Biochemist: The target is SH3 domain-binding glutamic acid-rich-like protein from Neognathae: MVIRVFVASSSGSVAIKKRQQDVVRFLEANRIEFEEVDITMSEEKRQWMYKNIPEDRQPAQGNPLPPQIFSDDRYCGDYDGFFESKESNTVFSFLGLKPTLTSKESEP

The starting antibody Fv, numbered sequentially along each chain, is: VH: QVQLVQSGAEVKKPGASVKVSCKAFGYTFTSHDMHWVRQAPGQGLEWVGWIIPDIDITRYAQKFQGRVTMTRDTSISTAYMELSRLRSDDTAVYYCARTTDDDSEGLDSWGQGTMVTVSS VL: DIQMTQSPSSVSASVGDRVTIACQASQYISNYLNWYQQRPGKAPQLLIYKASTLQSGVPSRFSGSGSGTDFTLTINSLQPEDFATYYCQQEYGLTLTFGGGTKLEIK

This is the structural model for those sequences.
Amino acid sequence: MVIRVFVASSSGSVAIKKRQQDVVRFLEANRIEFEEVDITMSEEKRQWMYKNIPEDRQPAQGNPLPPQIFSDDRYCGDYDGFFESKESNTVFSFLGLKPTLTSKESEP
Amino acid sequence: QVQLVQSGAEVKKPGASVKVSCKAFGYTFTSHDMHWVRQAPGQGLEWVGWIIPDIDITRYAQKFQGRVTMTRDTSISTAYMELSRLRSDDTAVYYCARTTDDDSEGLDSWGQGTMVTVSS
Amino acid sequence: DIQMTQSPSSVSASVGDRVTIACQASQYISNYLNWYQQRPGKAPQLLIYKASTLQSGVPSRFSGSGSGTDFTLTINSLQPEDFATYYCQQEYGLTLTFGGGTKLEIK
């Protein structure tokens, strides 16, 4: 199982850069293994990201914004979903990871 | 030198659409985000939206959602803004503007502006 | 959207005066605030970014300060070429917003 964080390294948007960093820093701080997938140099990876976001979870406006988070091929969510999972201490469930030893949280 | 050259002035009737072009010179077009900002006569600046030309990702101000489309053609280093279902209060100068090199969305290079007049 | 409120809406001052323009955000935006100068009939020009960093080529009589929600642009020793309208703009959110502008008239 590999967590993939889709990012756009060439964006000048401060907000996008901060969101990508918030995700990456959180995963690093919690020693969660992950891979960054940079869509700026690969139309194939960008198209894969768009195709594998469920239609009922597509954004209401514009194209899906990075970061986008997957567990293997399963869509976990976007930054808003990640932020909410972090605030409610459900980040492991959001990522599809095993509960911690101190948690009896059931798989979603 | 960085230069953004926009298409010429447009006169439109209510309900029509307008498409403004912005051709970039003097830098790698896909290395900077492009913004569109408008200014009605005698009024302040109003942000319309941005595009990331490299990956074709856009974001629009809420009041324009559903009426504006931003596109680009990277082969000719050109950004476009199309605004549909025009109203008289869409009369404004429309600017394209590029972000800085310095990890900021500060808009350090601006086009000359395109006057769009919407009148019945 | 993050609302940006500028004050005053206009100001008259003399050459050599010190002028201060305020900008207030409707929510916390850290230092993600830019200032622009727009002379009549011209496109805006970036003056200051990240609240206090002068854009290359901007005279040192311009300075920016503030963080959080309250920001200030200061022009020390006003010059005739400073006659213009000044705008703040936030870049904290996914959408950008400008303040309403402050028109500086030189007596």
């Amino acid at each position: 199982m590999v967590i993939r964080v889709f990012v756009a390294s060439s964006s000048g948007s401060v907000a996008i850069k901060k969101r990508q960093q918030d995700v990456v820093r959180f995963l690093e701080a919690n020693r969660i293994e992950f891979e960054e997938v940079d869509i700026t140099m690969s139309e194939e990876k960008r198209q894969w990201m768009y195709k594998n976001i469920p239609e009922d979870r597509q954004p209401a406006q514009g194209n899906p914004l990075p970061p986008q988070i997957f567990s293997d091929d399963r869509y976990c969510g976007d930054y808003d979903g990640f932020f909410e999972s972090k605030e409610s201490n459900t980040v492991f469930s959001f990522l599809g990871l095993k509960p911690t030893l101190t948690s009896k949280e059931s798989e979603p | 030198q960085v230069q953004l050259v926009q298409s010429g002035a447009e006169v439109k009737k209510p309900g029509a659409s307008v498409k403004v072009s912005c051709k970039a010179f003097g830098y790698t077009f896909t290395s900077h985000d492009m913004h569109w900002v408008r200014q009605a006569p005698g009024q302040g600046l109003e942000w319309v939206g941005w595009i990331i030309p490299d990956i074709d990702i856009t974001r629009y101000a809420q009041k324009f959602q559903g009426r504006v489309t931003m596109t680009r053609d990277t082969s000719i280093s050109t950004a476009y803004m199309e605004l549909s279902r025009l109203r008289s209060d869409d009369t404004a100068v429309y600017y394209c503007a590029r972000t800085t090199d310095d990890d900021s969305e500060g808009l350090d290079s601006w086009g000359q502006g395109t006057m769009v007049t919407v009148s019945s | 959207d993050i609302q940006m409120t500028q004050s005053p809406s206009s100001v008259s001052a003399s050459v050599g005066d010190r002028v201060t323009i305020a900008c207030q955000a409707s929510q916390y935006i850290s230092n993600y605030l830019n200032w622009y100068q727009q002379r009549p009939g011209k496109a805006p020009q970036l003056l200051i970014y990240k609240a206090s960093t002068l854009q290359s080529g901007v005279p040192s009589r311009f300075s920016g300060s503030g963080s959080g929600t309250d920001f200030t642009l200061t022009i020390n020793s006003l010059q005739p070429e400073d006659f213009a309208t000044y705008y703040c703009q936030q870049e904290y959110g996914l959408t950008l917003t400008f303040g309403g502008g402050t028109k500086l008239e030189i007596k």

Structural biologist: All structures and effects of sequence changes here are computed predictions, not measurements.

Biochemist: What happens with heavy-chain D33E and light-chain E91M?

Structural biologist: This mutant is predicted to bind much more weakly. In the parent sequence, Asp33 in CDR-H1 hydrogen-bonds to the backbone of target Gly12 and Ser13, while Glu91 in CDR-L3 rests against target Val14. A longer acid may misalign those bonds, but the mutant cannot be placed reliably, and either replacement could be responsible.

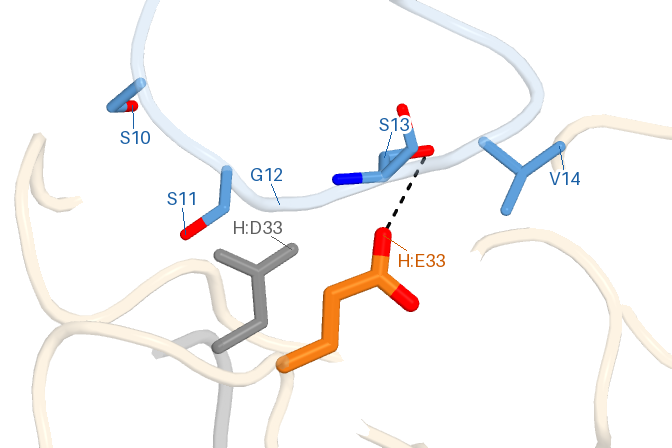
Heavy-chain D33E near target Gly12 and Ser13, with the old side chain gray, the new one orange and target residues blue. These views use one predicted model apiece and draw its polar contacts as dashes; the discussion ignores those that don't recur across predictions.

Biochemist: And light-chain E91K alone?

Structural biologist: It is strongly disfavored by the calculation, leaving no dependable binding orientation. Lysine reverses the charge beside target Val14, which may suit a helix carrying Lys17 and Lys18 poorly.

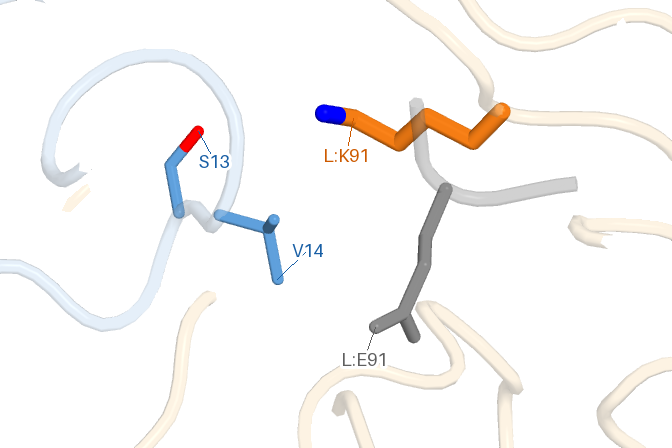
Light-chain E91K beside target Ser13 and Val14.

Biochemist: What about heavy-chain T100R with light-chain N31S?

Structural biologist: Predicted binding is essentially unchanged, so the parent sequence stays. Neither position, in CDR-H3 and CDR-L1 respectively, consistently touches the target before or after. Heavy-chain Asp102 gains a backbone hydrogen bond to target Lys17, without evident benefit.

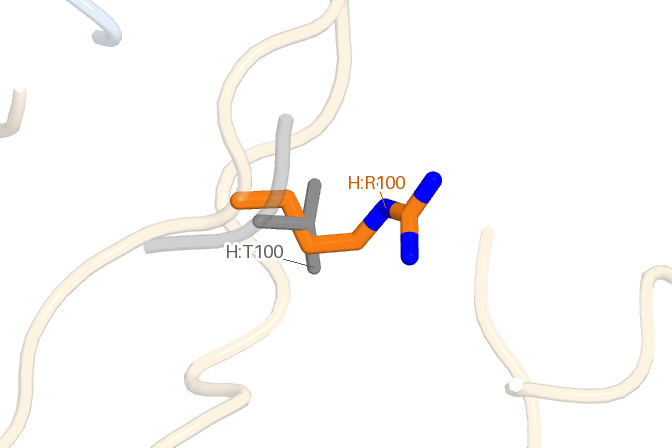
Heavy-chain T100R, with no target residue close enough to draw.

Biochemist: How do heavy-chain D103E and light-chain G93L fare?

Structural biologist: Predicted binding is reduced. Asp103 in CDR-H3 forms a salt bridge with target Lys17, and Gly93 in CDR-L3 grazes target Ala15. Glutamate keeps the charge but alters its reach, while leucine adds bulk and restricts the backbone. Either might matter, though the new contacts are uncertain.

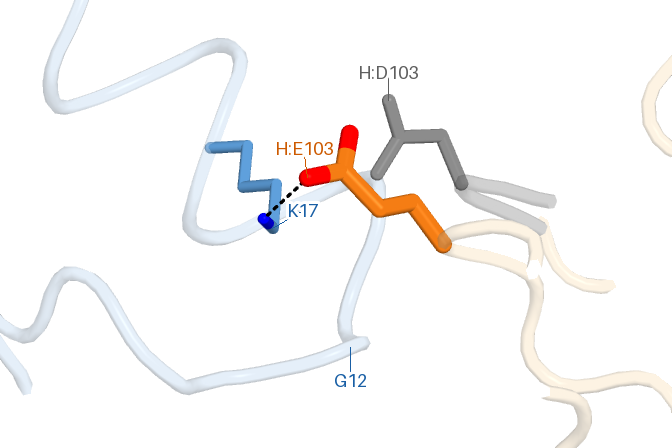
Heavy-chain D103E with target Gly12 and Lys17.

Biochemist: Suppose the light chain takes Y32D, E91W, Y92E and G93V.

Structural biologist: That is a far poorer predicted binder, with no trustworthy placement. Tyr32 in CDR-L1 originally lies against target Val14 and Lys18, and aspartate would remove that broad aromatic surface. The other replacements reshape CDR-L3 along the same target helix, so none can be singled out.

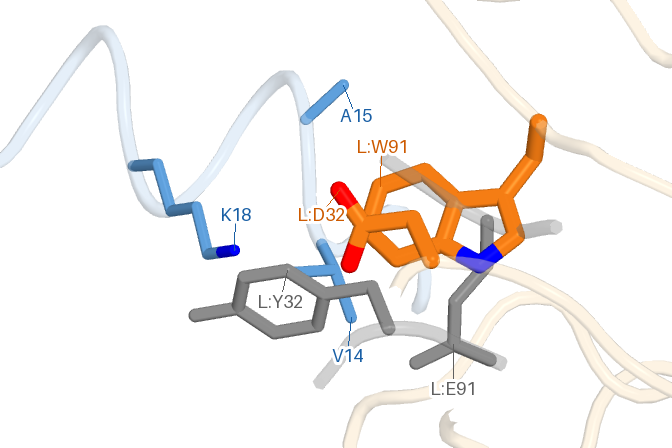
Light-chain E91W and Y32D near target Val14, Ala15 and Lys18.

Biochemist: What of heavy-chain D54L, T58N and E105Q, plus light-chain L94E?

Structural biologist: The combination is predicted to be damaging. Leu94 in CDR-L3 nestles against target Ala15, Arg19 and Leu65. Glutamate keeps only Arg19, adding a salt bridge to it. In the heavy chain, Leu54 gains packing against target Thr40, while Asn58 and Gln105 retain their predecessors' contacts. Lost nonpolar packing at light-chain position 94 is a plausible cause, though not an isolated one.

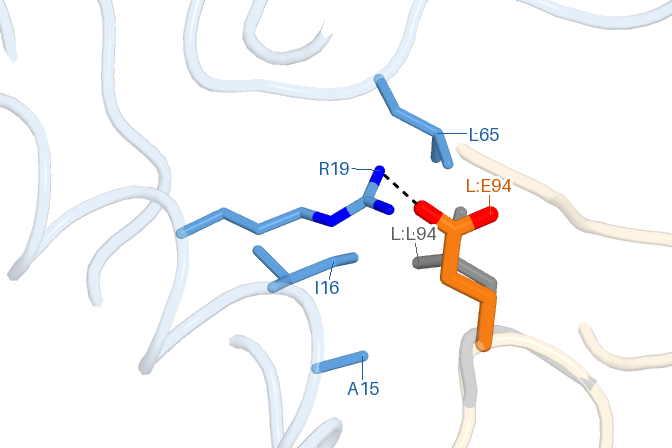
Light-chain L94E among target Ala15, Ile16, Arg19 and Leu65.

Biochemist: And heavy-chain I55R with D103F?

Structural biologist: Predicted binding is sharply reduced. Ile55 in CDR-H2 sits against target Ile39, Thr40 and Arg46, so arginine would bring like charges together. Phenylalanine also cannot keep the salt bridge to target Lys17. Both explanations are inferences from the parent sequence, since the mutant's orientation is unresolved.

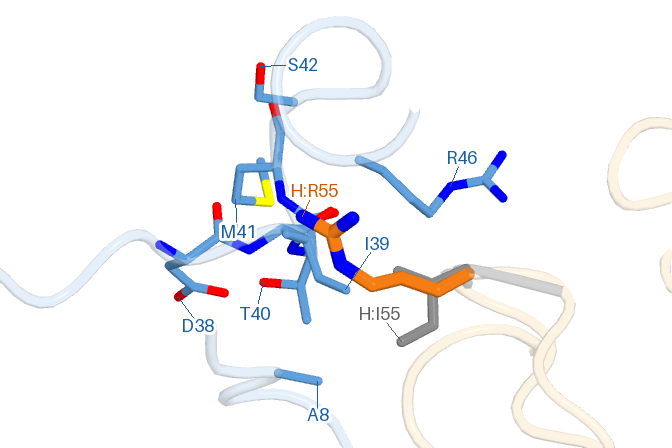
Heavy-chain I55R, overlaid on the parent's pose, near target Ile39, Thr40 and Arg46.

Biochemist: What does light-chain Y92W do?

Structural biologist: This mutant is predicted to bind more tightly and becomes the parent sequence. Tyr92 in CDR-L3 only brushes target Ala15 and Lys18, whereas tryptophan packs against Lys18, its larger ring probably covering more of the lysine's hydrocarbon stem. The gain comes despite lost packing between heavy-chain Arg59 and target Leu65, and between light-chain Glu91 and target Val14.

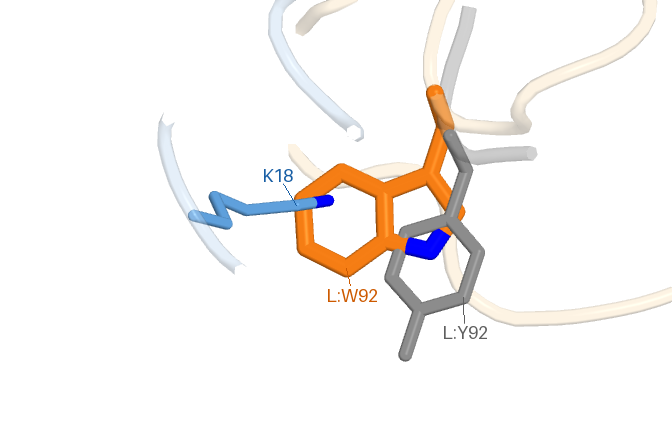
Light-chain Y92W beside target Lys18.

Biochemist: How about heavy-chain D33S and I52A with light-chain N31D and W92Y?

Structural biologist: The calculation strongly disfavors them and gives no reliable arrangement. Reverting light-chain Trp92 gives up the previous gain, and serine may not reproduce the hydrogen bond from heavy-chain Asp33 to the backbone of target Gly12. Heavy-chain Ile52 only skims target Ser11 and Ile16, and light-chain Asn31 has no lasting contact, though their replacements could still contribute.

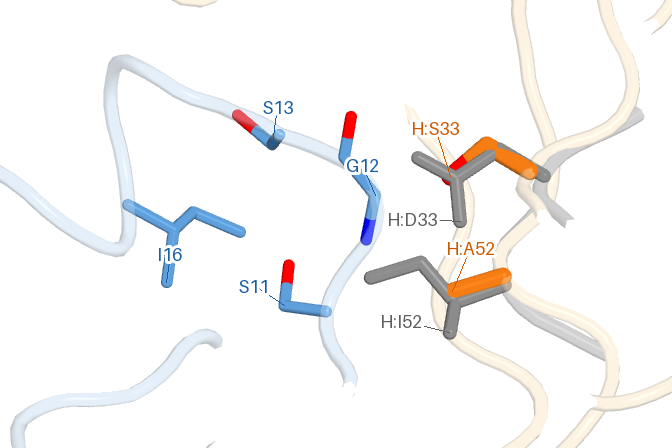
Heavy-chain D33S and I52A near target Ser11, Gly12, Ser13 and Ile16.

Biochemist: And heavy-chain I52F with light-chain W92L?

Structural biologist: The pair is predicted to be very damaging. Leucine removes the aromatic face against target Lys18, and phenylalanine in CDR-H2 might crowd target Ser11 and Ile16. The mutant's structure is too uncertain to check either idea.

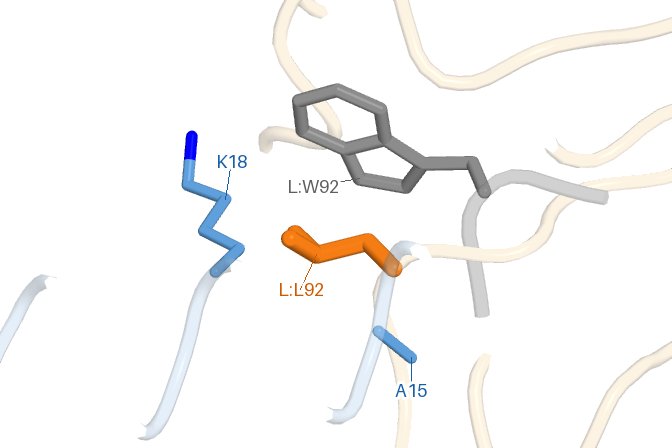
Light-chain W92L with target Ala15 and Lys18.

Biochemist: What follows from heavy-chain D54V, I55L, D102P and E105G?

Structural biologist: Predicted binding is improved, and all four enter the parent sequence. In CDR-H2, Val54 remains peripheral, while Leu55 keeps the packing against target Ile39 and Arg46 and a backbone hydrogen bond to Tyr50, but loses packing against Thr40. In CDR-H3, Pro102 gains a backbone hydrogen bond to target Lys17, and Gly105 gives up contacts with target Gly12 and Ser13. Heavy-chain Ile57 also settles against target Leu65. Removing three acids or reshaping CDR-H3 may help, but the credit belongs to the set.

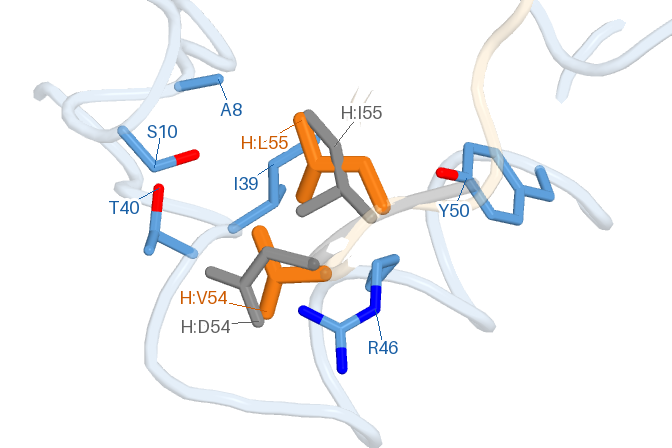
Heavy-chain I55L and D54V near target Ile39, Thr40, Arg46 and Tyr50.

Biochemist: What about heavy-chain S31N, L55S, P102L and S104N?

Structural biologist: This mutant is predicted to bind far more weakly, and its contacts cannot be assigned. Serine is probably too small and polar to replace Leu55 against target Ile39 and Arg46, and losing Pro102 may loosen CDR-H3 near target Lys17. Heavy-chain Ser31 and Ser104 have little or no contact to lose.

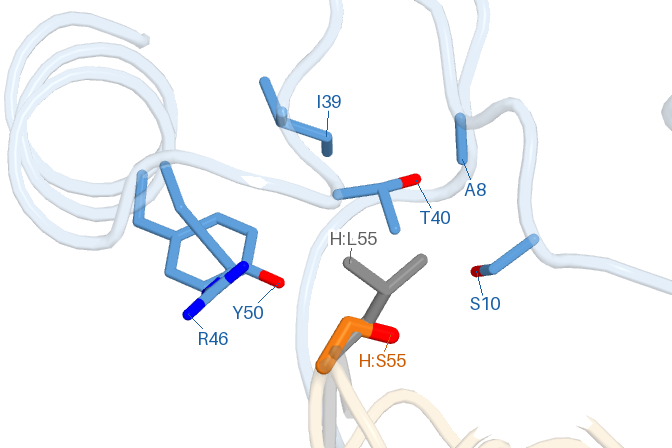
Heavy-chain L55S, overlaid on the parent's pose, near target Ile39, Arg46 and Tyr50.

Biochemist: And light-chain T95S with L96F?

Structural biologist: These replacements are predicted to be advantageous, and both join the parent sequence. Neither CDR-L3 position steadily touches the target before or after, so the contacts do not explain the gain.

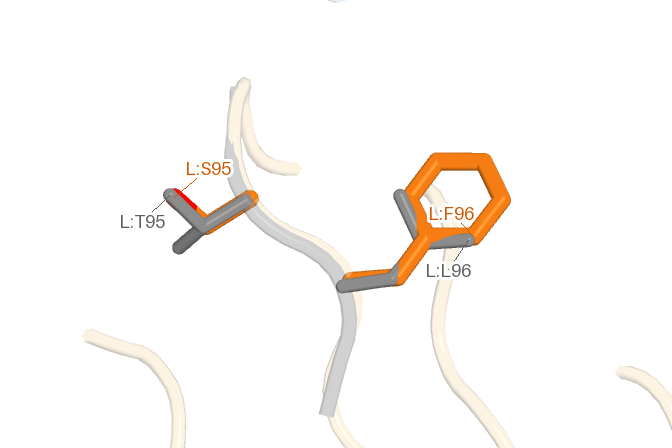
Light-chain T95S and L96F, with no target residue close enough to draw.

Biochemist: How do heavy-chain V54W, D56R and P102Y fare with light-chain W92H?

Structural biologist: They make a much poorer predicted binder with no settled orientation. Heavy-chain Val54 and Pro102 now touch the target only lightly, and large rings may not fit there. Arginine reverses the charge of heavy-chain Asp56, which makes a backbone hydrogen bond to target Asn63, while histidine offers target Lys18 a smaller ring. Their separate effects are unknown.

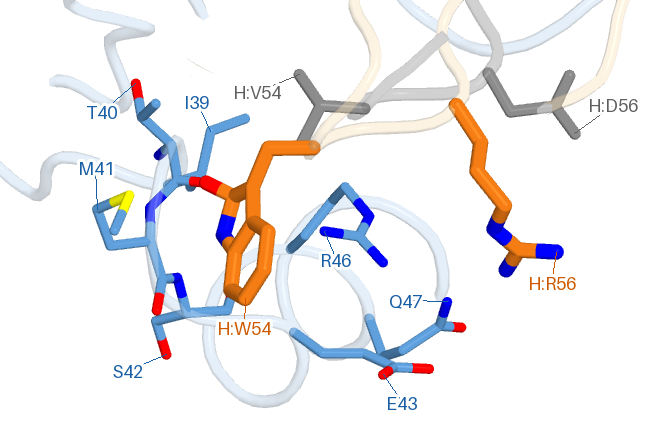
Heavy-chain V54W and D56R near target Thr40, Glu43, Arg46 and Gln47.

Biochemist: And heavy-chain R59L with light-chain L94D?

Structural biologist: Predicted binding is greatly reduced. Light-chain Asp94 forms a salt bridge with target Arg19 but loses leucine's packing against Ala15, Arg19 and Leu65. In CDR-H2, Leu59 gains packing against target Leu65, and Trp50 against target Ser13. Together with the L94E mutant, this suggests that a salt bridge cannot replace the nonpolar contact, though neither acid appears alone.

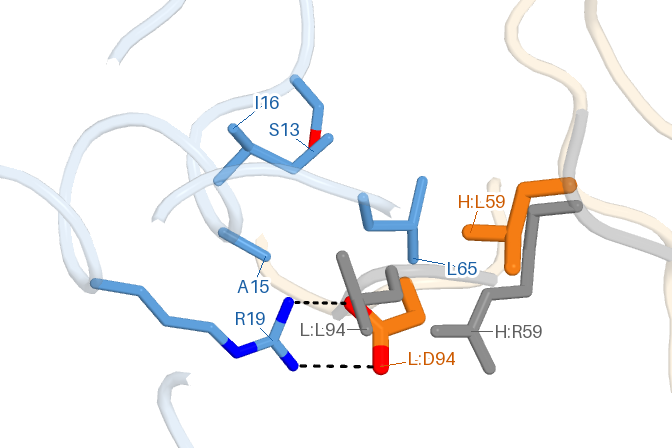
Light-chain L94D and heavy-chain R59L near target Ala15, Arg19 and Leu65.

Biochemist: Which design comes out best overall?

Structural biologist: It carries heavy-chain D54V, I55L, D102P and E105G with light-chain Y92W, T95S and L96F. Its interface is confidently modelled, and it is predicted to bind far more tightly than the starting antibody: VH: QVQLVQSGAEVKKPGASVKVSCKAFGYTFTSHDMHWVRQAPGQGLEWVGWIIPVLDITRYAQKFQGRVTMTRDTSISTAYMELSRLRSDDTAVYYCARTTDPDSGGLDSWGQGTMVTVSS VL: DIQMTQSPSSVSASVGDRVTIACQASQYISNYLNWYQQRPGKAPQLLIYKASTLQSGVPSRFSGSGSGTDFTLTINSLQPEDFATYYCQQEWGLSFTFGGGTKLEIK

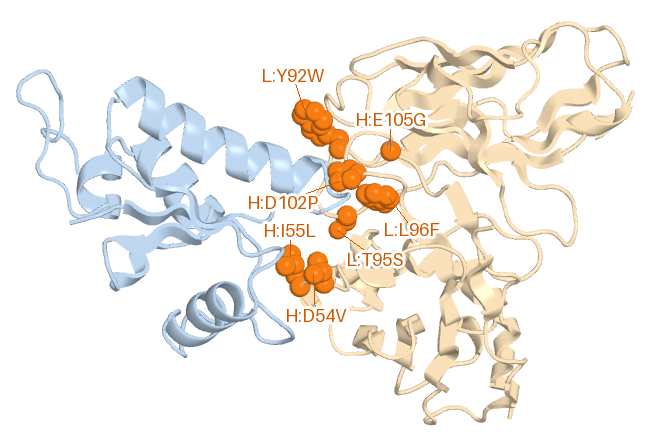
The whole final complex, with the target pale blue, the binder pale orange and side chains that differ from the start as orange spheres.

Biochemist: What does this target want from a binder?

Structural biologist: The predictions favor aromatic and nonpolar light-chain residues along the target's helix: Tyr32 against Val14, Trp92 against Lys18, and Leu94 against Ala15, Arg19 and the loop residue Leu65. Only Trp92 has its benefit isolated by a single replacement.

In the heavy chain, they favor hydrophobic Trp50 against target Ile16, Leu55 against target Ile39 and Arg46, and Ile57 against target Leu65. Short acids provide polar anchors, Asp33 to the backbone of target Gly12 and Asp103 to target Lys17. Heavy-chain Asp56 adds a backbone hydrogen bond to target Asn63, and framework residues Tyr60 and Val68 meet target Gln61.

The calculation disfavors lysine at light-chain position 91. Less certainly, because the replacements come in groups, it disfavors acids at light-chain 94, polar or charged residues at heavy-chain 55, and replacing either anchoring aspartate, even with glutamate.